Designing an antibody Fv against holo-[acyl-carrier-protein] synthase

The target was holo-[acyl-carrier-protein] synthase from Clostridiaceae.

Target sequence (residues written without a prefix): MIYGIGTDIIEIQRIQKAIQKNSFLQKIFTQQEIQYFHKKGNHSETLAGIFSAKEAVAKAIGIGFRGFSPIDIEIYHNEQNKPFIKLSPKLQLILHQMDIQNEQFFVSISHCHQYATAFVLLNTL

Starting Fv (heavy chain H: and light chain L:, each numbered sequentially): VH: EVQLVESGGGLIQPGGSLRLSCAASGLTDYFYSMHWVRQAPGKGLEWVSVLDYFLDEKYADSVKGRFTISRNNSKNTLYLQMNSLRAEDTAIYYCARGADKSFRSWGQGTLVTVSS VL: DIQMTQSPSSVSASVGDRVTITCRASQGNPDSFAWYQQKPGKAPQLLIYAASSLDSGVPPRFSGSGSGTDFTLTITSLQPEDFASYYCQQVHRDAEITFGGGTKVEIK

In silico complex, binder last:
């Protein structure tokens, strides 16, 4: 059963500016996401897409970033660069407390020259 | 439980300067926007400034050019530098933590009085 | 800037009464809309976020509704602890944050 959907659009330049700050990159993105960013050539649209996906996850859950933060949502990729979602133990506990069990996330990420966007579907049984 | 404690308020003459501090504790995450909101005696709430999670600064028109928001990352402390103070800046100043663009955590406020 | 018109500015009511507070924005489709309660001498506290979602621990007698330019806070059975001031708040285009002028709910 579809529990929720979320979408987000973000200006790539906001991410480009923000990741130049000493602490922003490390506080918002997981080490795996940062490694993927470097592997893909350090393009800001990569992190903008990842961040947009984190926002879309929060919207699909429906409580925003209340009690957790973007680092609690990891976007990882398979060998074909398809994105997937992994939650921290903290966020898993929050979903369990909301009676959201057997959660499945689906994500799609796109960008153009100025913007990145993501769509997330949260399915549960 | 997030705790926000403002300090640095006081009595100052017009044209003077003050720096307000907001010390945060009990944070279990680092993704948030920080705001200053003020309330003149007997009046409503007025948003003043934000330092958002992209570290962009925004200001209400009434304080733009006179007030500066900043943060010390190592101390989990938000600041509001207030210059060229006017009588209409007299208010209780609250710091607030934004999540999903609403203010779930508020400090108890610090009073700033601007008078001769 | 977005203007928020909150009405009424005050209301006298008895315990058990239904109270309705409205806010009208000069521009529609805010990114976020919220309601706050403020008791005398205290900081504001969040009641409603995302127009209609209750914050944790808020009693179900509070409800929020609305979209576009018109938003409503309803208290369906007023309790003694609900005598306070109420403020609406919207966020538009990431950073245009505006509060309504407030509504004082008083004991009749």
């Amino acid at each position: 059963m579809i529990y929720g959907i979320g979408t987000d659009i973000i200006e790539i330049q906001r991410i480009q500016k923000a990741i130049q700050k000493n602490s922003f990159l490390q506080k918002i993105f997981t080490q795996q996401e940062i490694q993927y960013f470097h592997k893909k050539g350090n393009h800001s649209e990569t992190l903008a897409g990842i961040f947009s996906a984190k926002e879309a996850v929060a919207k699909a859950i429906g409580i925003g970033f209340r009690g957790f933060s973007p680092i609690d949502i990891e976007i990882y990729h398979n060998e074909q660069n398809k994105p997937f979602i992994k939650l921290s133990p903290k966020l898993q506990l929050i979903l369990h407390q909301m009676d959201i069990q057997n959660e499945q996330f689906f994500v799609s990420i796109s960008h153009c020259h100025q913007y990145a966007t993501a769509f997330v579907l949260l399915n549960t049984l | 439980e997030v705790q926000l404690v403002e300090s640095g308020g006081g009595l100052i003459q017009p044209g003077g300067s003050l720096r307000l501090s907001c010390a945060a504790s009990g944070l279990t995450d680092y993704f948030y926007s920080m705001h200053w909101v003020r309330q003149a005696p007997g009046k409503g709430l007025e948003w003043v400034s934000v330092l958002d999670y992209f570290l962009d600064e925004k200001y209400a028109d009434s304080v733009k050019g006179r007030f500066t928001i900043s943060r010390n990352n190592s101390k989990n402390t938000l600041y509001l530098q207030m210059n060229s103070l006017r009588a209409e800046d007299t208010a209780i100043y609250y710091c607030a933590r934004g999540a999903d663009k609403s203010f779930r955590s508020w400090g108890q406020g610090t009073l700033v009085t601007v008078s001769s | 800037d977005i203007q928020m018109t909150q009405s009424p500015s005050s209301v006298s009511a008895s315990v058990g009464d239904r109270v309705t507070i409205t806010c009208r924005a000069s521009q529609g489709n805010p990114d976020s809309f919220a309601w706050y309660q403020q008791k005398p001498g205290k900081a504001p506290q969040l009641l409603i976020y995302a127009a209609s979602s209750l914050d944790s621990g808020v009693p179900p007698r509070f409800s929020g509704s609305g979209s576009g330019t018109d938003f409503t806070l309803t208290i369906t059975s007023l309790q003694p602890e609900d005598f306070a001031s109420y403020y609406c708040q919207q966020v538009h285009r990431d950073a245009e944050i505006t509060f309504g002028g407030g509504t004082k709910v008083e004991i009749k």

Every structure described here, and every gain, loss or lack of change in binding, was a computational estimate rather than a measurement.

1. H:D56M replaced a CDR-H2 aspartate that formed salt bridges with the target's R14 and K17. The bottom line was poorer predicted binding than the starting design, which remained the current lead. The mutant could not be placed reliably on the target. Methionine carries no charge, so the likely cost was the lost pairing with these basic helix residues.

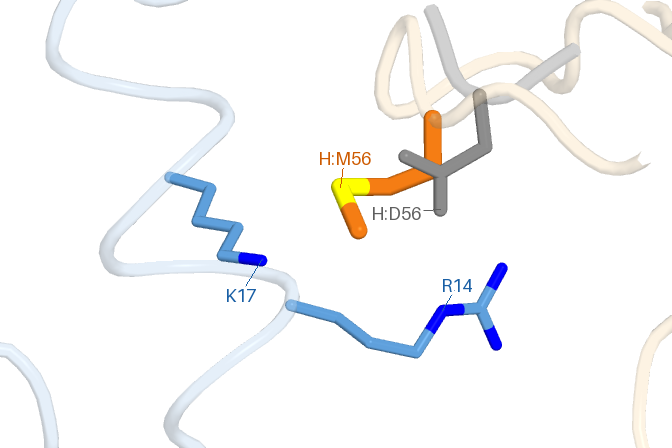
H:D56M is shown with the old side chain in gray, the new one in orange, and target residues R14 and K17 in blue. Only one of the repeated predictions is pictured each time, with dashes for its possible hydrogen bonds; the text counts only contacts that most of the models share.

2. H:F31P changed a CDR-H1 phenylalanine that rested against I28, F51, F65, S69 and P70. The computed call was worse than the current lead. No dependable binding mode emerged. Proline probably could not cover this largely hydrophobic patch as the aromatic ring had, and it may also have strained the loop.

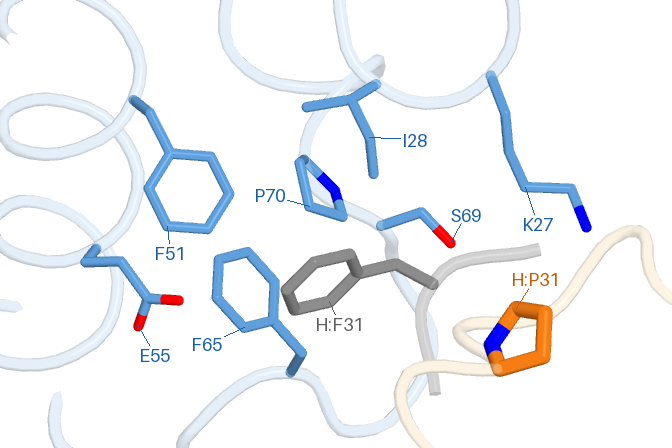
H:F31P is shown among target residues K27, I28, F51, E55, F65, S69 and P70.

3. H:F54L, H:L55E and H:D56E were made together in CDR-H2. H:F54 had touched I10, R14, I15, F24 and F51, H:L55 had lain against K21, and H:D56 had paired with R14 and K17. With these mutations, binding was expected to increase, and the mutant became the current lead. H:L54 retained contact with R14, F24 and F51. H:E55 stayed against K21 and added a salt bridge to it, while H:E56 packed and paired with R14. An extra acid plausibly suited this basic surface, but no single mutation could be given the credit.

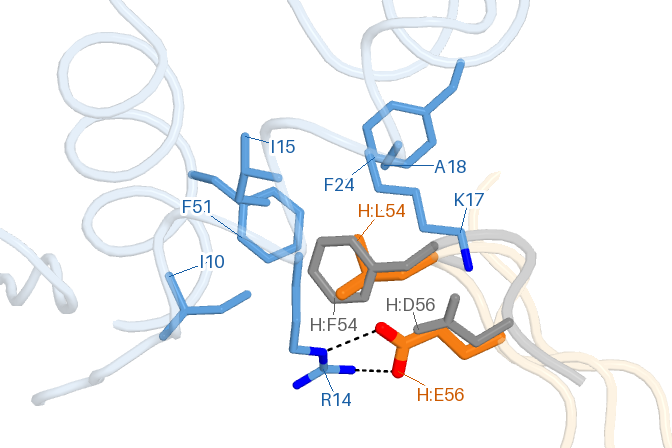
H:F54L and H:D56E are shown with target residues I10, R14, I15, K17, A18, F24 and F51.

4. H:F103I altered a CDR-H3 residue with no stable target contact. It was predicted to make the Fv a tighter binder and was carried forward. The isoleucine made no stable contact either, and H:Y53 lost its hydrogen bond to the target's E55. The contacts did not explain the gain.

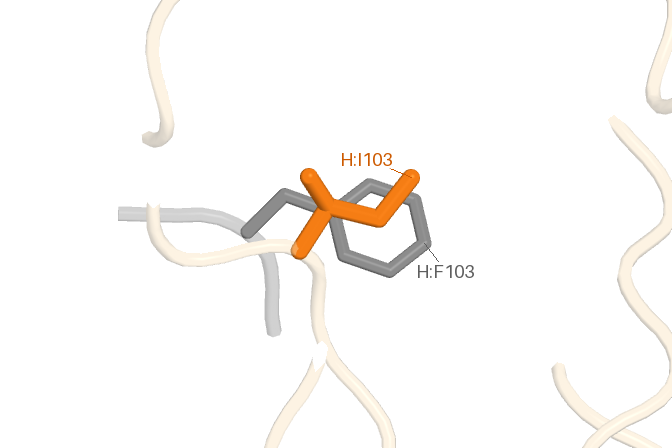
H:F103I is shown with no target residue near enough to draw.

5. L:D31N removed the charge from a CDR-L1 aspartate that had no lasting contact with the target. The bottom line was poorer modelled binding, so the current lead stood. The asparagine also lacked lasting contacts, leaving the loss without an evident cause at the interface.

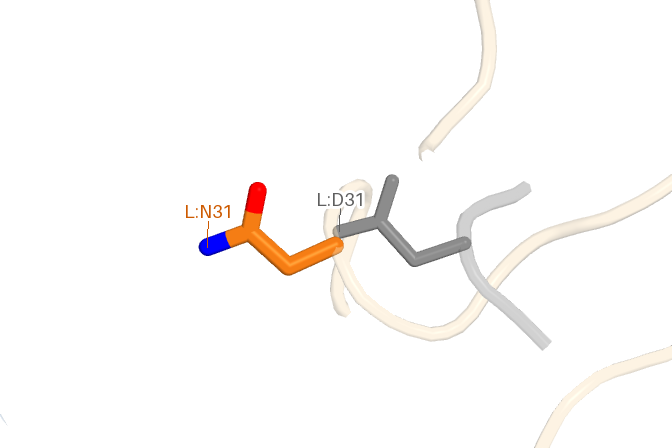
L:D31N is shown without target residues, none being close by.

6. H:R104E reversed the charge of a CDR-H3 arginine that sat near the similarly charged R66. The computed call was no real difference, and the mutation was not kept. H:E104 formed a salt bridge with R66 and H:S102 gained a hydrogen bond to it, but H:D100 lost its hydrogen bond to the F65 backbone. These changes may have offset one another.

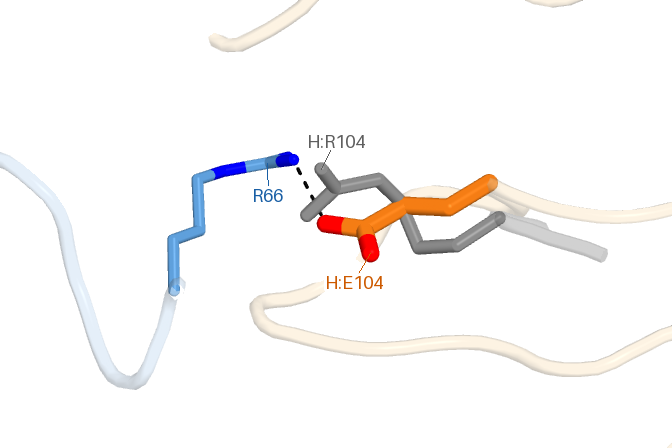
H:R104E is shown beside target residue R66.

7. H:D100S replaced a CDR-H3 aspartate that lay against G64 and R66 and hydrogen-bonded to the F65 backbone. Once the serine was in place, binding was expected to stay about level with the current lead, which was retained. H:S100 bonded to the backbone of I63 instead. Apparently one small polar group could stand in for another along this stretch of target backbone.

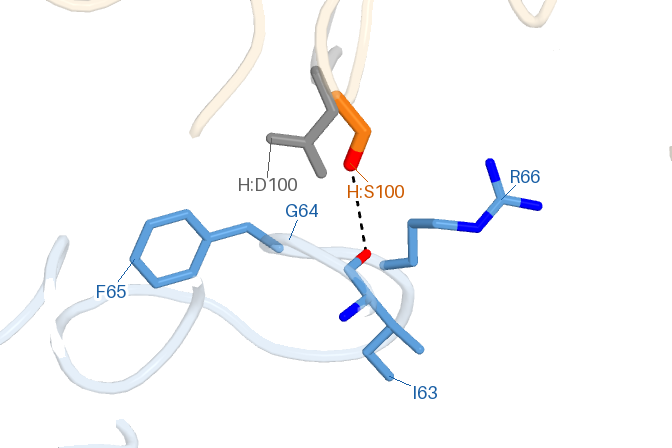
H:D100S is shown with target residues I63, G64, F65 and R66.

8. L:D55Q neutralized a CDR-L2 aspartate with no persistent target contact. It gave a tighter binder in the prediction and became the current lead. The glutamine had no persistent contact of its own, but the Fv shifted on the target. H:D29 gained a salt bridge with R66, and H:Y30 moved from K27 to I28 and formed a backbone-to-backbone hydrogen bond with F65. H:D100 lost its bond to F65, while the charge of H:R104 no longer sat close to R66. The benefit probably came from this rearrangement, although how the mutation prompted it was unclear.

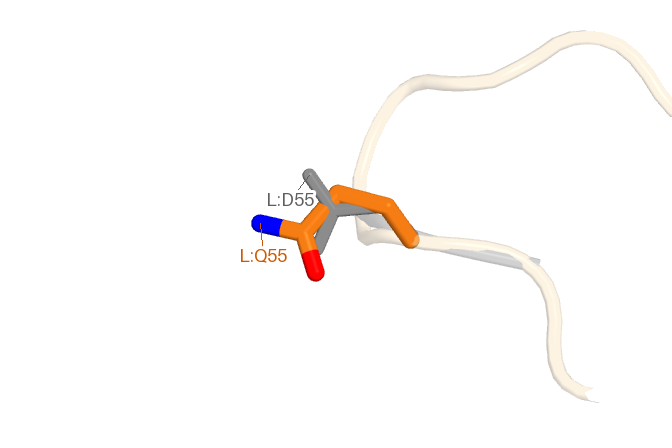
L:D55Q is shown with the old binder laid onto the new pose and no target residue close enough to draw.

9. H:D29S removed the CDR-H1 carboxylate that now paired with R66. The bottom line was weaker predicted binding, and the aspartate stayed. Serine only grazed F65 and R66. A short, neutral side chain presumably could not replace the charge attraction to this target loop.

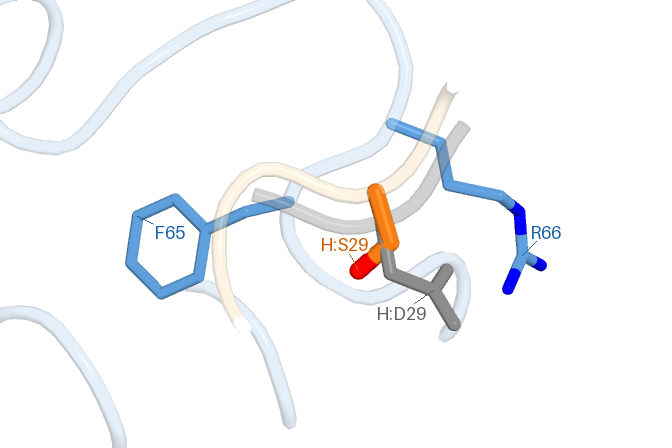
H:D29S is shown with target residues F65 and R66.

10. H:A99L enlarged a CDR-H3 residue that did not consistently touch the target. The computed call was better, and this mutant took over as the current lead. Leucine did not consistently touch the target either. It may have steadied the loop from within, but the contacts offered no explanation.

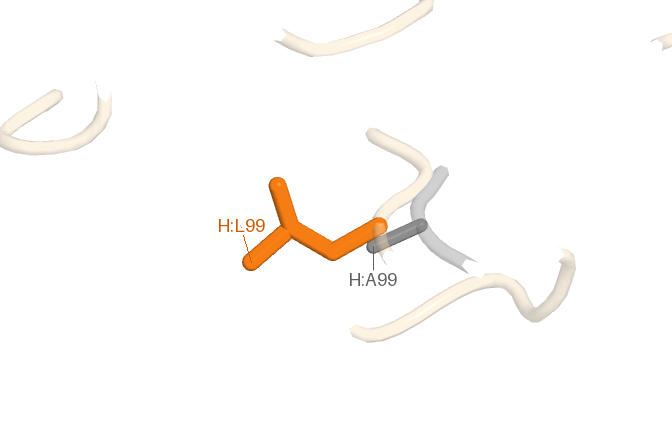
H:A99L is shown with no target residue within drawing range.

11. L:V91S put a polar side chain in place of a CDR-L3 valine that lacked stable target contacts. Binding was expected to remain roughly level, and the current lead was unchanged. The serine likewise made no stable contact, consistent with a position that contributed little to the interface.

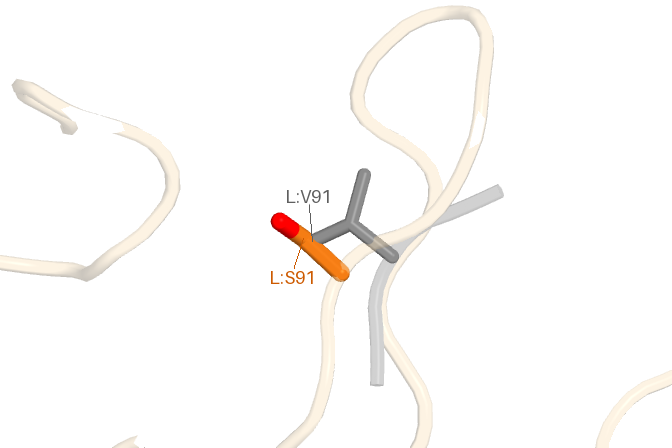
L:V91S is shown with the target too distant to draw.

12. H:F31V shrank the phenylalanine that, in the current lead, contacted the target's I28, F51, E55, F65 and P70. It was predicted to make the Fv a far looser binder and was discarded. The mutant had no trustworthy pose. Valine is hydrophobic but short and branched, suggesting that this patch needed the reach and broad face of the ring as well as a nonpolar surface.

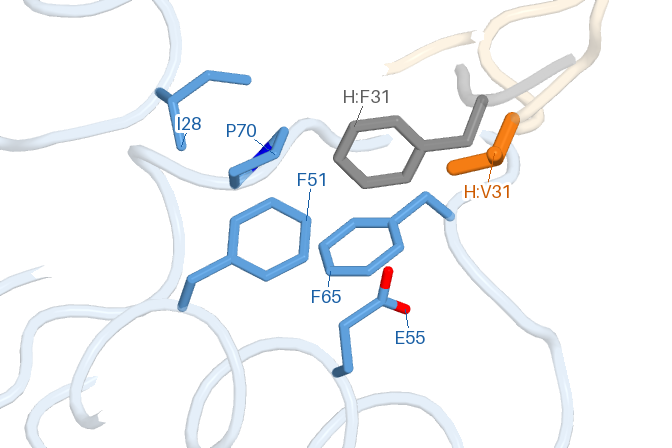
H:F31V is shown laid onto the earlier design's pose, with target residues I28, F51, E55, F65 and P70.

13. H:F31R exchanged that same ring, seated among I28, F51, E55, F65 and P70, for a long, positively charged side chain. The bottom line was poorer computed binding, so the phenylalanine remained. Arginine touched F65 and formed a salt bridge with the target's E55, but gave up I28, F51 and P70. H:Y30 gained a hydrogen bond to E55 while losing its S69 contact and its backbone bond with F65. H:E55 paired with K21, and the bridge from H:D29 to R66 disappeared. The new polar contacts apparently could not repay the lost packing and the disturbed hold on the target loop.

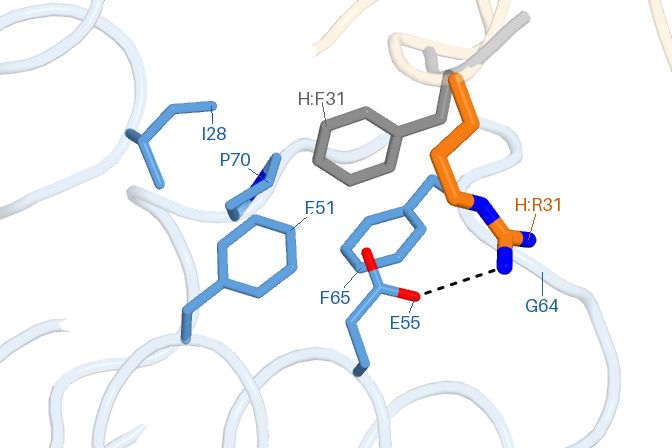
H:F31R is shown with target residues I28, F51, E55, G64, F65 and P70.

14. H:S33Q lengthened a CDR-H1 serine that had no sustained target contact. The computed call was far worse, and the current lead was kept. Glutamine made no sustained contact either. H:Y30 picked up K27, but the salt bridges from H:E55 to K27 and from H:E56 to K17 were lost. The larger side chain may have crowded neighboring CDR-H2 and displaced its acids.

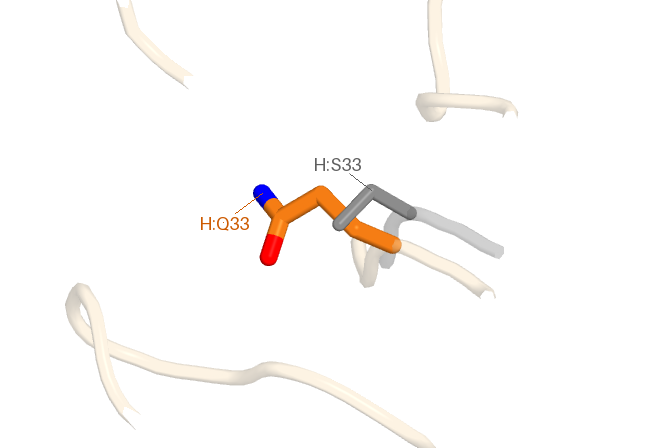
H:S33Q is shown with no target residue near enough to include.

15. H:D29L placed a hydrophobic side chain where aspartate had packed and paired with R66. With this mutation, binding was expected to fall steeply, and it was not adopted. No reliable placement was found for the mutant. As with serine, losing the carboxylate probably mattered, and leucine's nonpolar bulk beside the arginine may have added to the penalty.

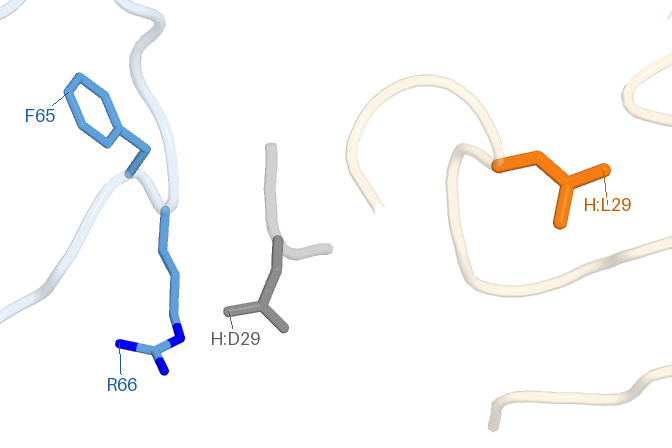
H:D29L is shown laid onto the earlier design's pose, with target residues F65 and R66.

16. H:F31R, H:Y32D and L:F33L were combined. H:F31 had contacted I28, F51, E55, F65 and P70, whereas H:Y32 in CDR-H1 and L:F33 in CDR-L1 had no stable target contacts. The set was predicted to make the Fv a looser binder, leaving the current lead in place. H:R31 touched only F65, and neither H:D32 nor L:L33 engaged the target steadily. H:Y30 gained a hydrogen bond to the target's E55, and H:E55 met K21. However, H:D29 lost its bridge to R66, and H:Y30 lost S69 and its backbone bond with F65. The resemblance to H:F31R alone suggested that removing the ring contributed, although the other mutations were not tested separately.

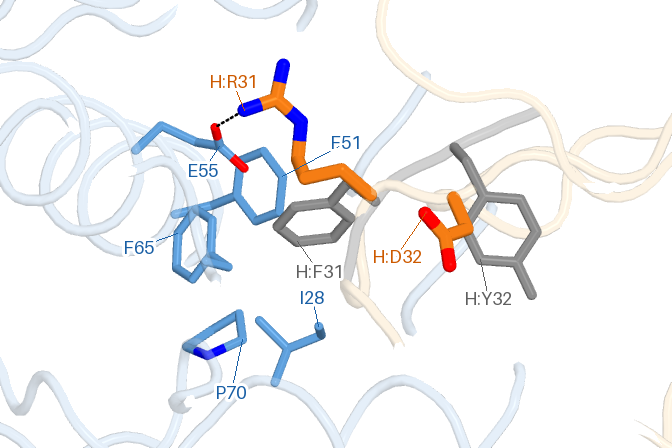
H:F31R and H:Y32D are shown with target residues I28, F51, E55, F65 and P70.

The best design overall was mutant 10, which carried H:F54L, H:L55E, H:D56E, H:A99L, H:F103I and L:D55Q. Its predicted binding was far better than that of the starting Fv, and its interface was modelled with confidence.

Final sequence: VH: EVQLVESGGGLIQPGGSLRLSCAASGLTDYFYSMHWVRQAPGKGLEWVSVLDYLEEEKYADSVKGRFTISRNNSKNTLYLQMNSLRAEDTAIYYCARGLDKSIRSWGQGTLVTVSS VL: DIQMTQSPSSVSASVGDRVTITCRASQGNPDSFAWYQQKPGKAPQLLIYAASSLQSGVPPRFSGSGSGTDFTLTITSLQPEDFASYYCQQVHRDAEITFGGGTKVEIK

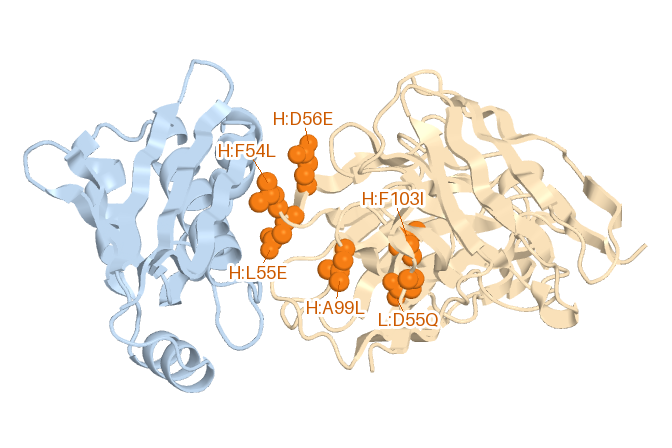
The whole final complex is shown with the target in pale blue, the binder in pale orange, and the side chains that differ from the start as orange spheres.

Taken together, the predictions favored an interface carried mainly by CDR-H1 and CDR-H2. In CDR-H1 they favored an acid at H:29 facing R66 and an aromatic ring at H:31 against I28, F51, F65 and P70. Between them, H:Y30 shared that hydrophobic patch and bonded to the F65 backbone. H:Y53 also covered F51, and H:L54 extended the packing across R14, I15, F24 and F51.

On the target's basic surface, the predictions favored acidic side chains. H:D52 and L:D94 paired with R14, H:E56 with R14 and K17, and H:E55 with K27, alongside a backbone hydrogen bond with K21. The framework residue H:K75 remained near the like charge of K27, and no mutation tested it.

Away from direct contact, the predictions preferred H:L99, H:I103, L:Q55 and L:D31, along with a small serine over glutamine at H:33. They argued against replacing the H:31 ring with a smaller or positively charged side chain, and against removing the negative charge at H:29 or H:56. A new salt bridge was not enough to improve predicted binding when it came at the expense of the hold on F65 and its neighbors.